Editing a minibinder against a Streptococcus ATPase

The target was an ATPase from Streptococcus: MKISVKKEAGHYLFSICYSVSASLAESWDLLATDSGFAHWFPQLNIVGNTLVFEMEGFREVMDLLEYRKNEKIAYRWDSATVSFALSQLENQTLITFEERIPEDFGNEFANAQKDMTGWLVQNECIKKFLEGQEPPVCQPLQEKWRTFLELELEGL

The starting minibinder was: GREESERAARRILERVDRALERTLAQARPEDREFVREQFDEVARFVEERGRAGASEAEIERGIARLLRGAMGLLFRVAYEAAWRERQQ

The predicted pose of the binder on its target:
């Protein structure tokens, strides 16, 4: 995966880019439909022009900002915005995840660094899933990406 | 006031404990300690907000944000089931 973190106008600009052997349509179905969410983020559902997170009665409603089949989905993510963009790259699908994160995102328990770590873990798992690979063990994966981001953010 | 906030926090912690138990039942053995660590952070948040006099609604919104942020773990439960299904 190609990873970039930059600081611009009071925000972090965070991107993760990779290709997968799965088709464009298969990748879109995973990333942008309720049946797809059931595989990687089962608490999420699209309801009208919103994305709804729900677990054990704990509920959050987020605006769905863009929805272009096989091309792009974008939504609010607390005070940040998140998008997945898909394109055909020869016999592969290019997936570009982007997040625009205000520097004052969240709080001590759910801060920007923790949020970016989670998205790195999730995108690696999305890549592995679309390539038919086994789920990785959580703790080493999270520690790898947490450590990586610690160094990247120090350079900003 | 604070007594009401602390009672709300205790009720919410019971819901958090049920979410933990359900997640642990689905988790692979090698992920169980990681599951507990994530839910320990949620429990600490609830306890701190209860002591600070936060309303039930404020605590619940905070938990939704924390659980949403802990998705790497919940992803693994759904991913494992789907991966096994694709192997059949």
């Amino acid at each position: 995966m190609k990873i970039s973190v930059k600081k611009e106008a009071g925000h972090y600009l965070f991107s993760i880019c990779y290709s997968v052997s799965a088709s464009l349509a298969e990748s879109w179905d995973l990333l942008a439909t309720d049946s797809g969410f059931a595989h990687w983020f089962p608490q999420l559902n699209i309801v009208g022009n919103t994305l709804v997170f729900e677990m054990e009665g704990f509920r959050e409603v987020m605006d769905l900002l863009e929805y272009r089949k096989n091309e792009k989905i974008a939504y609010r993510w607390d005070s940040a915005t998140v998008s997945f963009a898909l394109s055909q790259l020869e016999n592969q699908t290019l997936i570009t995840f982007e997040e625009r994160i205000p520097e004052d995102f969240g709080n001590e328990f759910a801060n920007a660094q923790k949020d970016m770590t989670g998205w790195l873990v999730q995108n690696e798992c999305i890549k592995k899933f679309l390539e038919g690979q086994e789920p990785p063990v959580c703790q080493p994966l999270q520690e790898k990406w947490r450590t990586f981001l610690e160094l990247e953010l120090e350079g900003l | 006031g604070r007594e009401e906030s602390e009672r709300a926090a205790r009720r919410i912690l019971e819901r958090v404990d049920r979410a933990l138990e359900r997640t642990l039942a689905q988790a692979r053995p090698e992920d169980r300690e990681f599951v507990r660590e994530q839910f320990d952070e949620v429990a600490r948040f609830v306890e701190e907000r209860g002591r600070a006099g936060a309303s039930e609604a404020e605590i619940e919104r905070g938990i939704a944000r924390l659980l949403r942020g802990a998705m790497g773990l919940l992803f693994r439960v759904a991913y494992e089931a789907a991966w096994r299904e694709r192997q059949q």

Every structure and effect described here was predicted by computation rather than measured.

1. The first edit, E48D, shortened a glutamate in binder helix 2 that lay against target F109. Predicted affinity was essentially unchanged, so the starting design remained the current lead. D48 had no consistent partner, suggesting that the original contact contributed little.

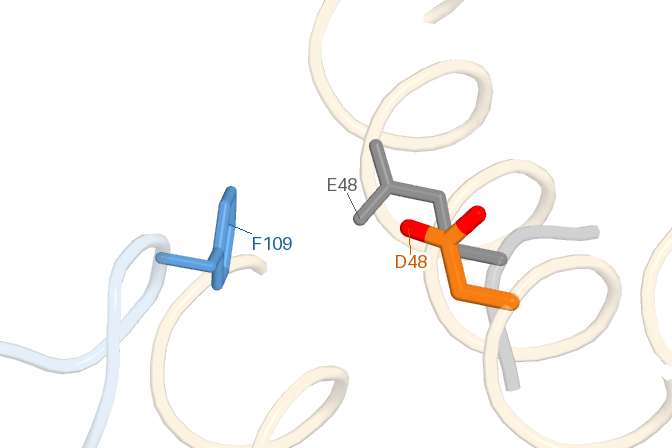
E48D beside target F109, with the old side chain gray, the new one orange and the target blue. In every panel, a dashed line is a polar contact in that particular model; the text goes by what most predictions agree on, which may be fewer bonds.

2. This step paired E48D, beside target F109, with Q87T at the end of binder helix 3, where glutamine grazed target G132. Computed binding held level, and neither edit was kept. Neither new residue engaged the target steadily, and binder W83 lost its hydrogen bond to the target Q133 backbone, apparently at little cost.

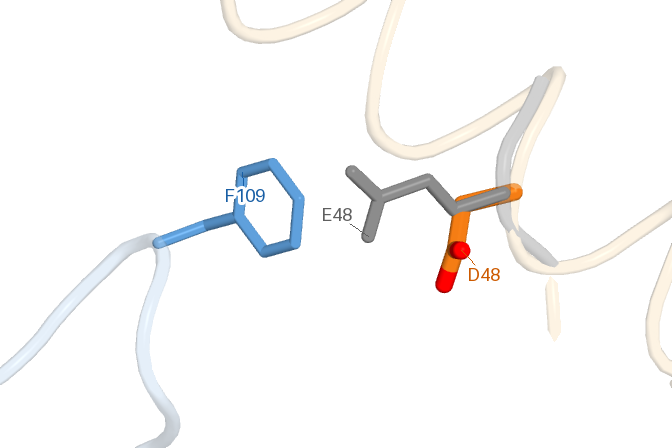
The E48D edit of this pair, with target F109.

3. A82Y enlarged a helix 3 alanine that touched target H39 and F129. The edit was computed to be neutral and was dropped. Tyrosine met the same partners, while binder L67 lost contact with target F58, and binder M71 with target Q43 and F53. The extra bulk seemed to offer no net benefit.

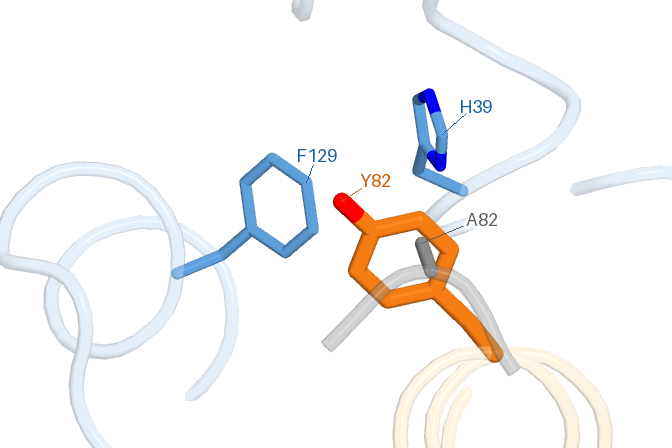
A82Y with target H39 and F129.

4. L67A trimmed a helix 3 leucine that rested on target F53 and F58. Predicted affinity stayed about the same, and leucine was retained. Alanine still reached F53 and exchanged F58 for target M55, so a smaller nonpolar group appeared adequate for this hydrophobic patch.

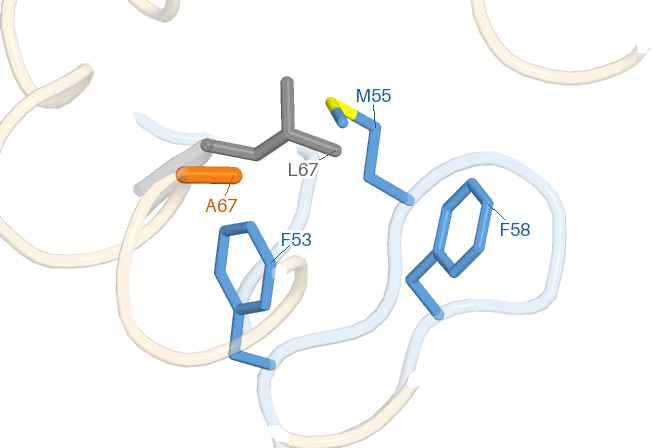
L67A with target F53, M55 and F58.

5. I63T replaced a helix 3 isoleucine lying against target F58 with a smaller, more polar residue. Computed binding went up sharply, and the variant became the current lead. T63 still touched F58, while binder R18 gained a salt bridge to target E56 and binder L73 reached target T117. Threonine may have let the helices settle differently, although its own contacts did not explain so large a gain.

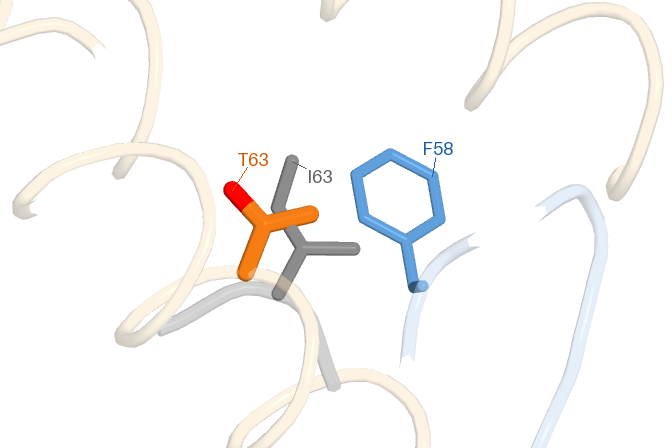
I63T with target F58.

6. In binder helix 1, R18K altered the arginine paired with target E56. Predicted affinity was comparable to that of the current lead, which kept arginine. Lysine touched E56 without the salt bridge, suggesting that this charge pair alone did not account for the preceding gain.

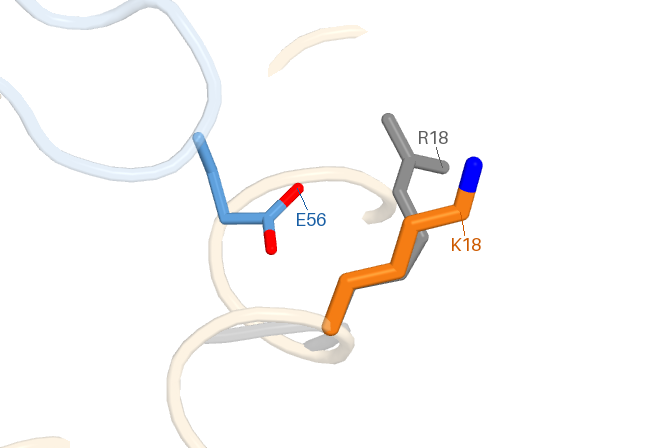
R18K with target E56.

7. R76P replaced a helix 3 arginine that ran along target P135, P136, V137 and C138 and hydrogen-bonded to the P136 backbone. Computed binding hardly moved, and the edit was set aside. Proline touched target C125, P136 and C138, while binder Y79 lost its backbone hydrogen bond with target H39. Nonpolar contact from the ring may have offset the lost bonds.

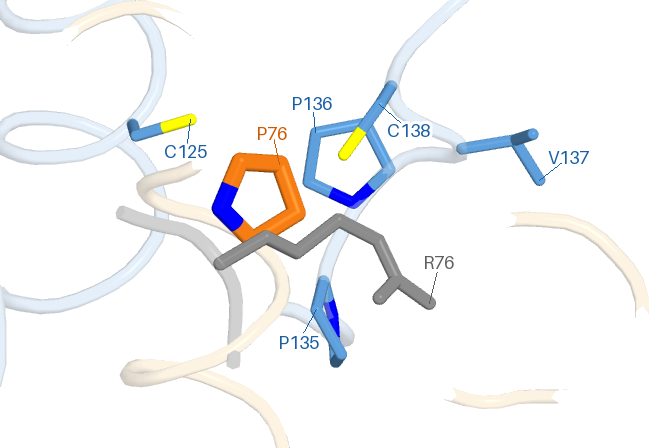
R76P with target C125, P135, P136, V137 and C138.

8. L67D and R68F changed neighbors in helix 3. The leucine had touched target F53 and F58, while the arginine had lain against target F53, M62 and W77 and formed salt bridges with E60 and D78. Predicted affinity decreased steeply, and the pair was discarded. D67 touched target M55, and F68 occupied a different site that included target F41, W77 and W119. Losing the salt bridges and placing a carboxylate at a hydrophobic patch were both plausible costs, but their effects were not separated.

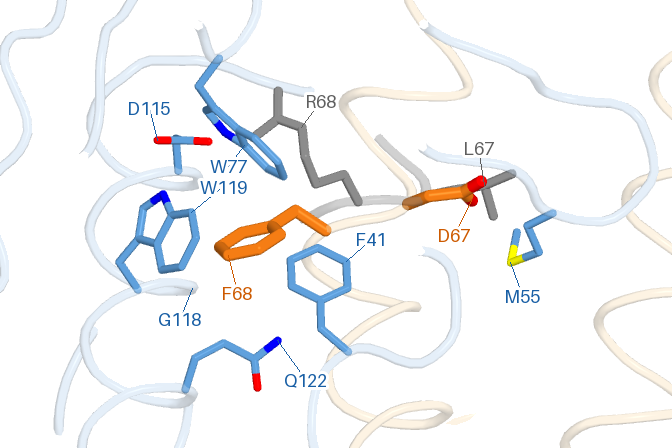
L67D and R68F, with the old binder overlaid on the new pose, among target F41, M55, W77, D115, G118, W119 and Q122.

9. A19W put tryptophan in place of a helix 1 alanine next to target M55 and E56. The edit was computed to be unfavorable, so alanine stayed. Tryptophan additionally reached target Q43, F53 and F58, but binder M71 lost target M55 and binder L73 lost target T117. The large ring probably disturbed the seating of helix 3, outweighing its own added contacts.

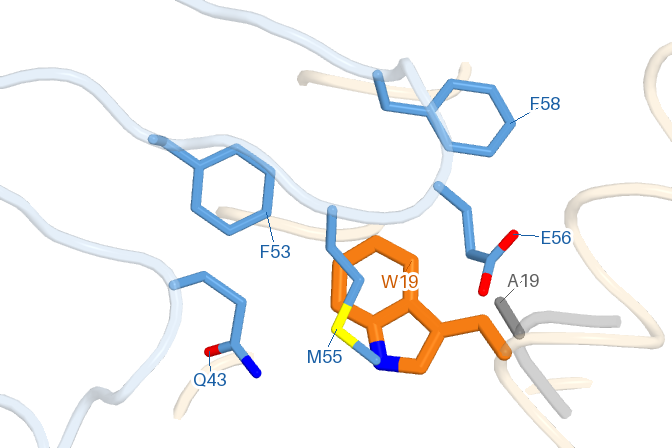
A19W with target Q43, F53, M55, E56 and F58.

10. F75G and R76P were combined in helix 3. The phenylalanine had contacted target W40, V121, Q122 and C125, and the arginine had followed target P135 through C138. Predicted affinity increased, and both edits joined I63T in the current lead. G75 only brushed the target, P76 nestled against target V121, C125, P136 and C138, and the binder M71 backbone gained a hydrogen bond to target Q122. Since R76P alone had been neutral, removing the aromatic ring appeared to make the difference, perhaps by letting the helix approach more closely. Whether glycine would have helped without proline was not tested.

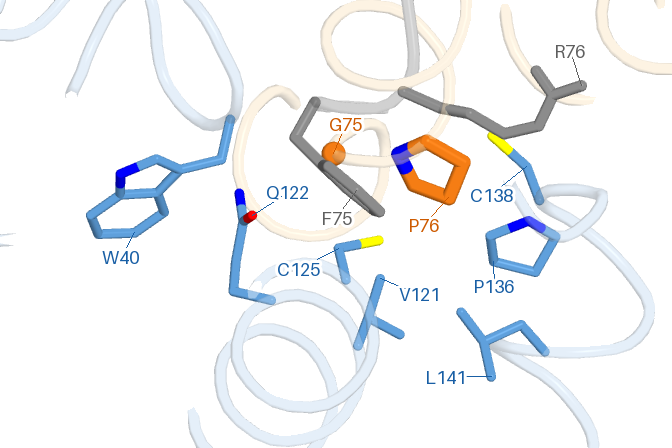
F75G and R76P with target W40, V121, Q122, C125, P136, C138 and L141.

11. E48I removed a helix 2 negative charge that now sat near the similarly charged target E108. Computed binding showed no clear change, and the edit was not adopted. Isoleucine made only glancing contact with target F109. As with E48D, the position seemed peripheral, and any repulsion relieved was probably weak.

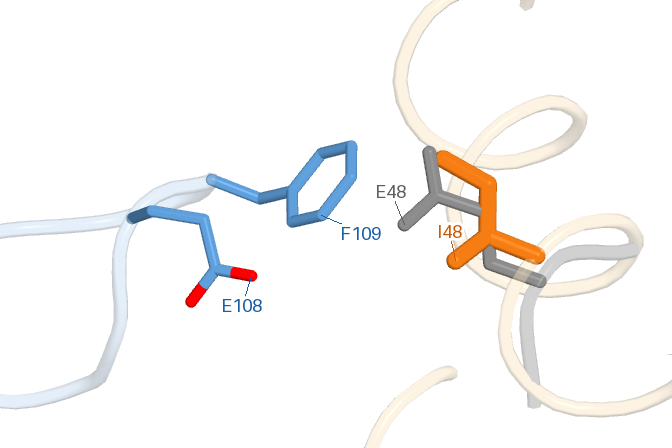
E48I with target E108 and F109.

12. L73R introduced a positive charge in helix 3, where leucine touched target K114, T117, G118 and Q142. The computed effect was negligible, leaving the current lead in place. Arginine retained Q142 but lay near the positive K114, and binder M71 lost its bond to target Q122. The flexibility of both charged side chains may have softened their repulsion.

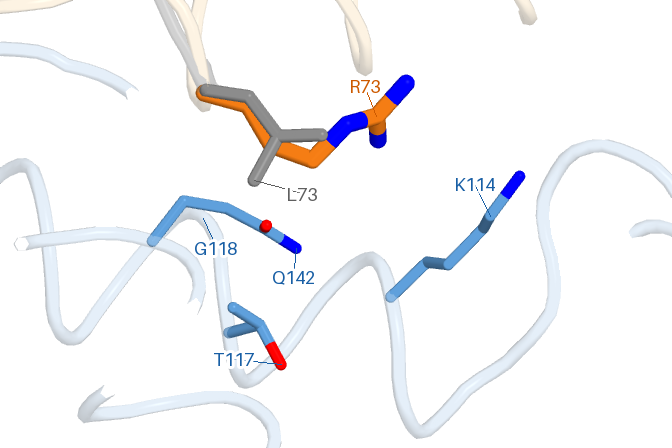
L73R with target K114, T117, G118 and Q142.

13. A78N added an amide at a helix 3 position facing target W40 and P42. Predicted affinity remained similar, and alanine was kept. Asparagine held both contacts, although binder M71, G72 and Y79 lost backbone hydrogen bonds to the target. A new bond from binder loop residue R28 to the target P135 backbone may have partly compensated.

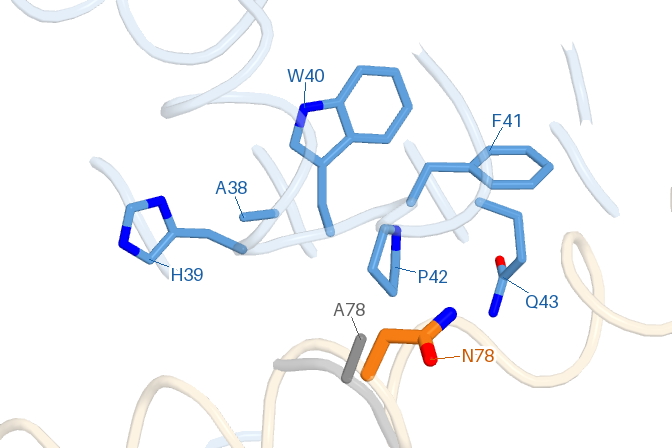
A78N with target A38 through Q43.

14. P76R and W83R placed arginines in helix 3. The proline had touched target V121, C125, P136 and C138, and the tryptophan had covered the target loop from G132 to P135. Computed binding went down, and neither edit was carried forward. R76 touched only P135, R83 formed a salt bridge with target E134, and binder Y79 lost its hold on target K128. The new charge pair apparently could not replace the lost packing, though neither edit could be blamed individually.

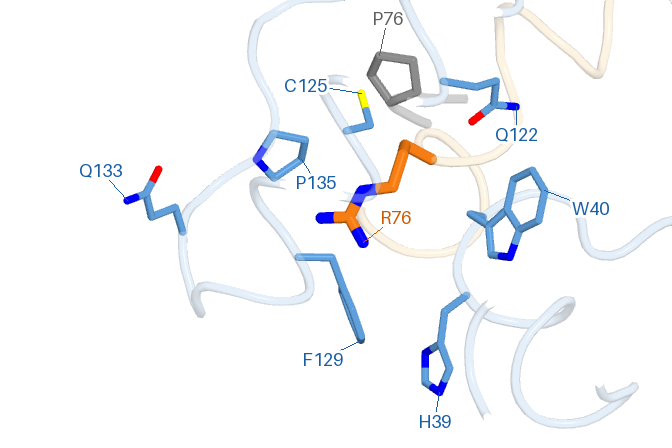
P76R with target H39, W40, Q122, C125, F129, Q133 and P135.

15. Y79E replaced a helix 3 tyrosine that lay among target C125, K128, F129 and E134 through P136 and hydrogen-bonded to the backbone of K128, F129 and Q133. Predicted affinity held steady, and the current lead stood. Glutamate kept C125, F129 and P135 but lost those bonds. Gains elsewhere, including a salt bridge from binder R28 to target E134, may have balanced the loss.

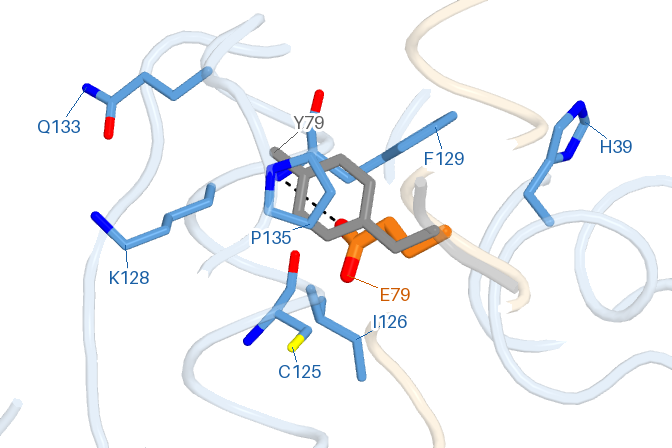
Y79E with target H39, C125, I126, K128, F129, Q133 and P135.

16. L73D put a negative charge at the helix 3 leucine facing target K114, T117, G118 and Q142. It was computed to be neither favorable nor unfavorable and was not retained. Aspartate formed a salt bridge with K114 and kept Q142, while binder G72 lost its bond to target Q122. With leucine, arginine and aspartate faring alike, charge seemed to matter little here.

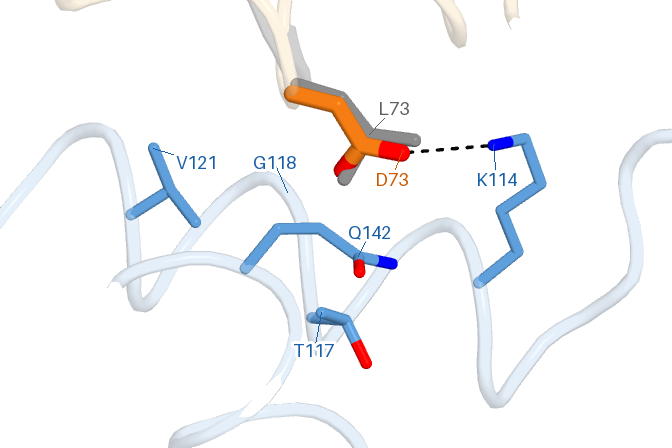
L73D with target K114, T117, G118, V121 and Q142.

17. F34M and Y79L removed aromatic rings from helix 2, against target C138, Q139 and Q142, and from helix 3, around target F129 and P135. Computed binding was much the same, so neither edit was taken up. Methionine preserved the phenylalanine's partners, and leucine kept target C125, F129 and P135 without the tyrosine's hydrogen bonds. Nonaromatic packing seemed sufficient, perhaps helped by a new bond from binder Q38 to target K114.

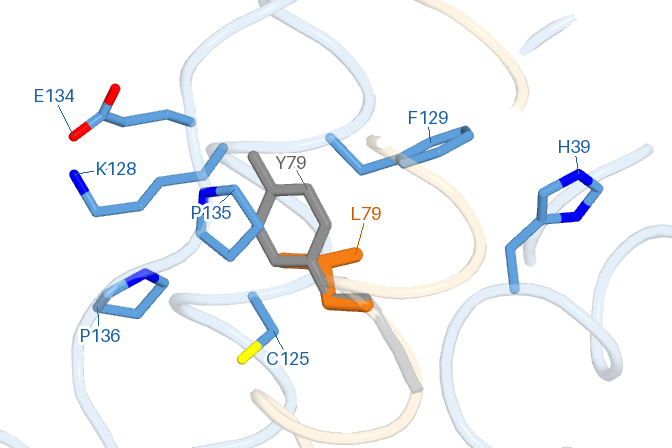
Y79L with target H39, C125, K128, F129, E134, P135 and P136.

The best design carried I63T, F75G and R76P, with a confidently modelled interface and predicted affinity far above that of the start: GREESERAARRILERVDRALERTLAQARPEDREFVREQFDEVARFVEERGRAGASEAEIERGTARLLRGAMGLLGPVAYEAAWRERQQ

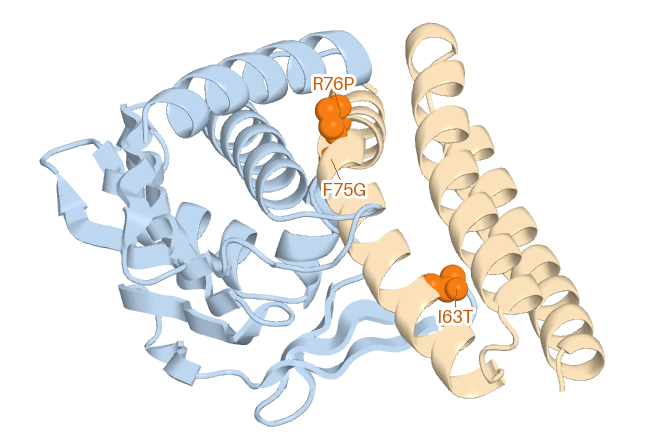
The final complex, with the target pale blue, the binder pale orange and the side chains that differ from the start as orange spheres.

The predictions favored an interface carried mainly by binder helix 3. Threonine was preferred to isoleucine at position 63, beside target F58, and a compact glycine and proline at 75 and 76 suited the surface around target V121 and C125. The best design also kept nonpolar L67 on target F53, positive R68 paired with target E60 and D78, and aromatic W83 along the target loop at G132 to P135, although R68 and W83 were never edited alone. Helix 1 added arginines around target E56 and fared better with a small residue at 19.

Binder positions 48, 73 and 79 accepted varied chemistry without predicted gain. The changes to avoid were tryptophan at 19, aspartate at 67 combined with phenylalanine at 68, and arginines at 76 and 83 together. Overall, the predictions appeared to reward a close fit of the helices more than larger side chains or extra salt bridges.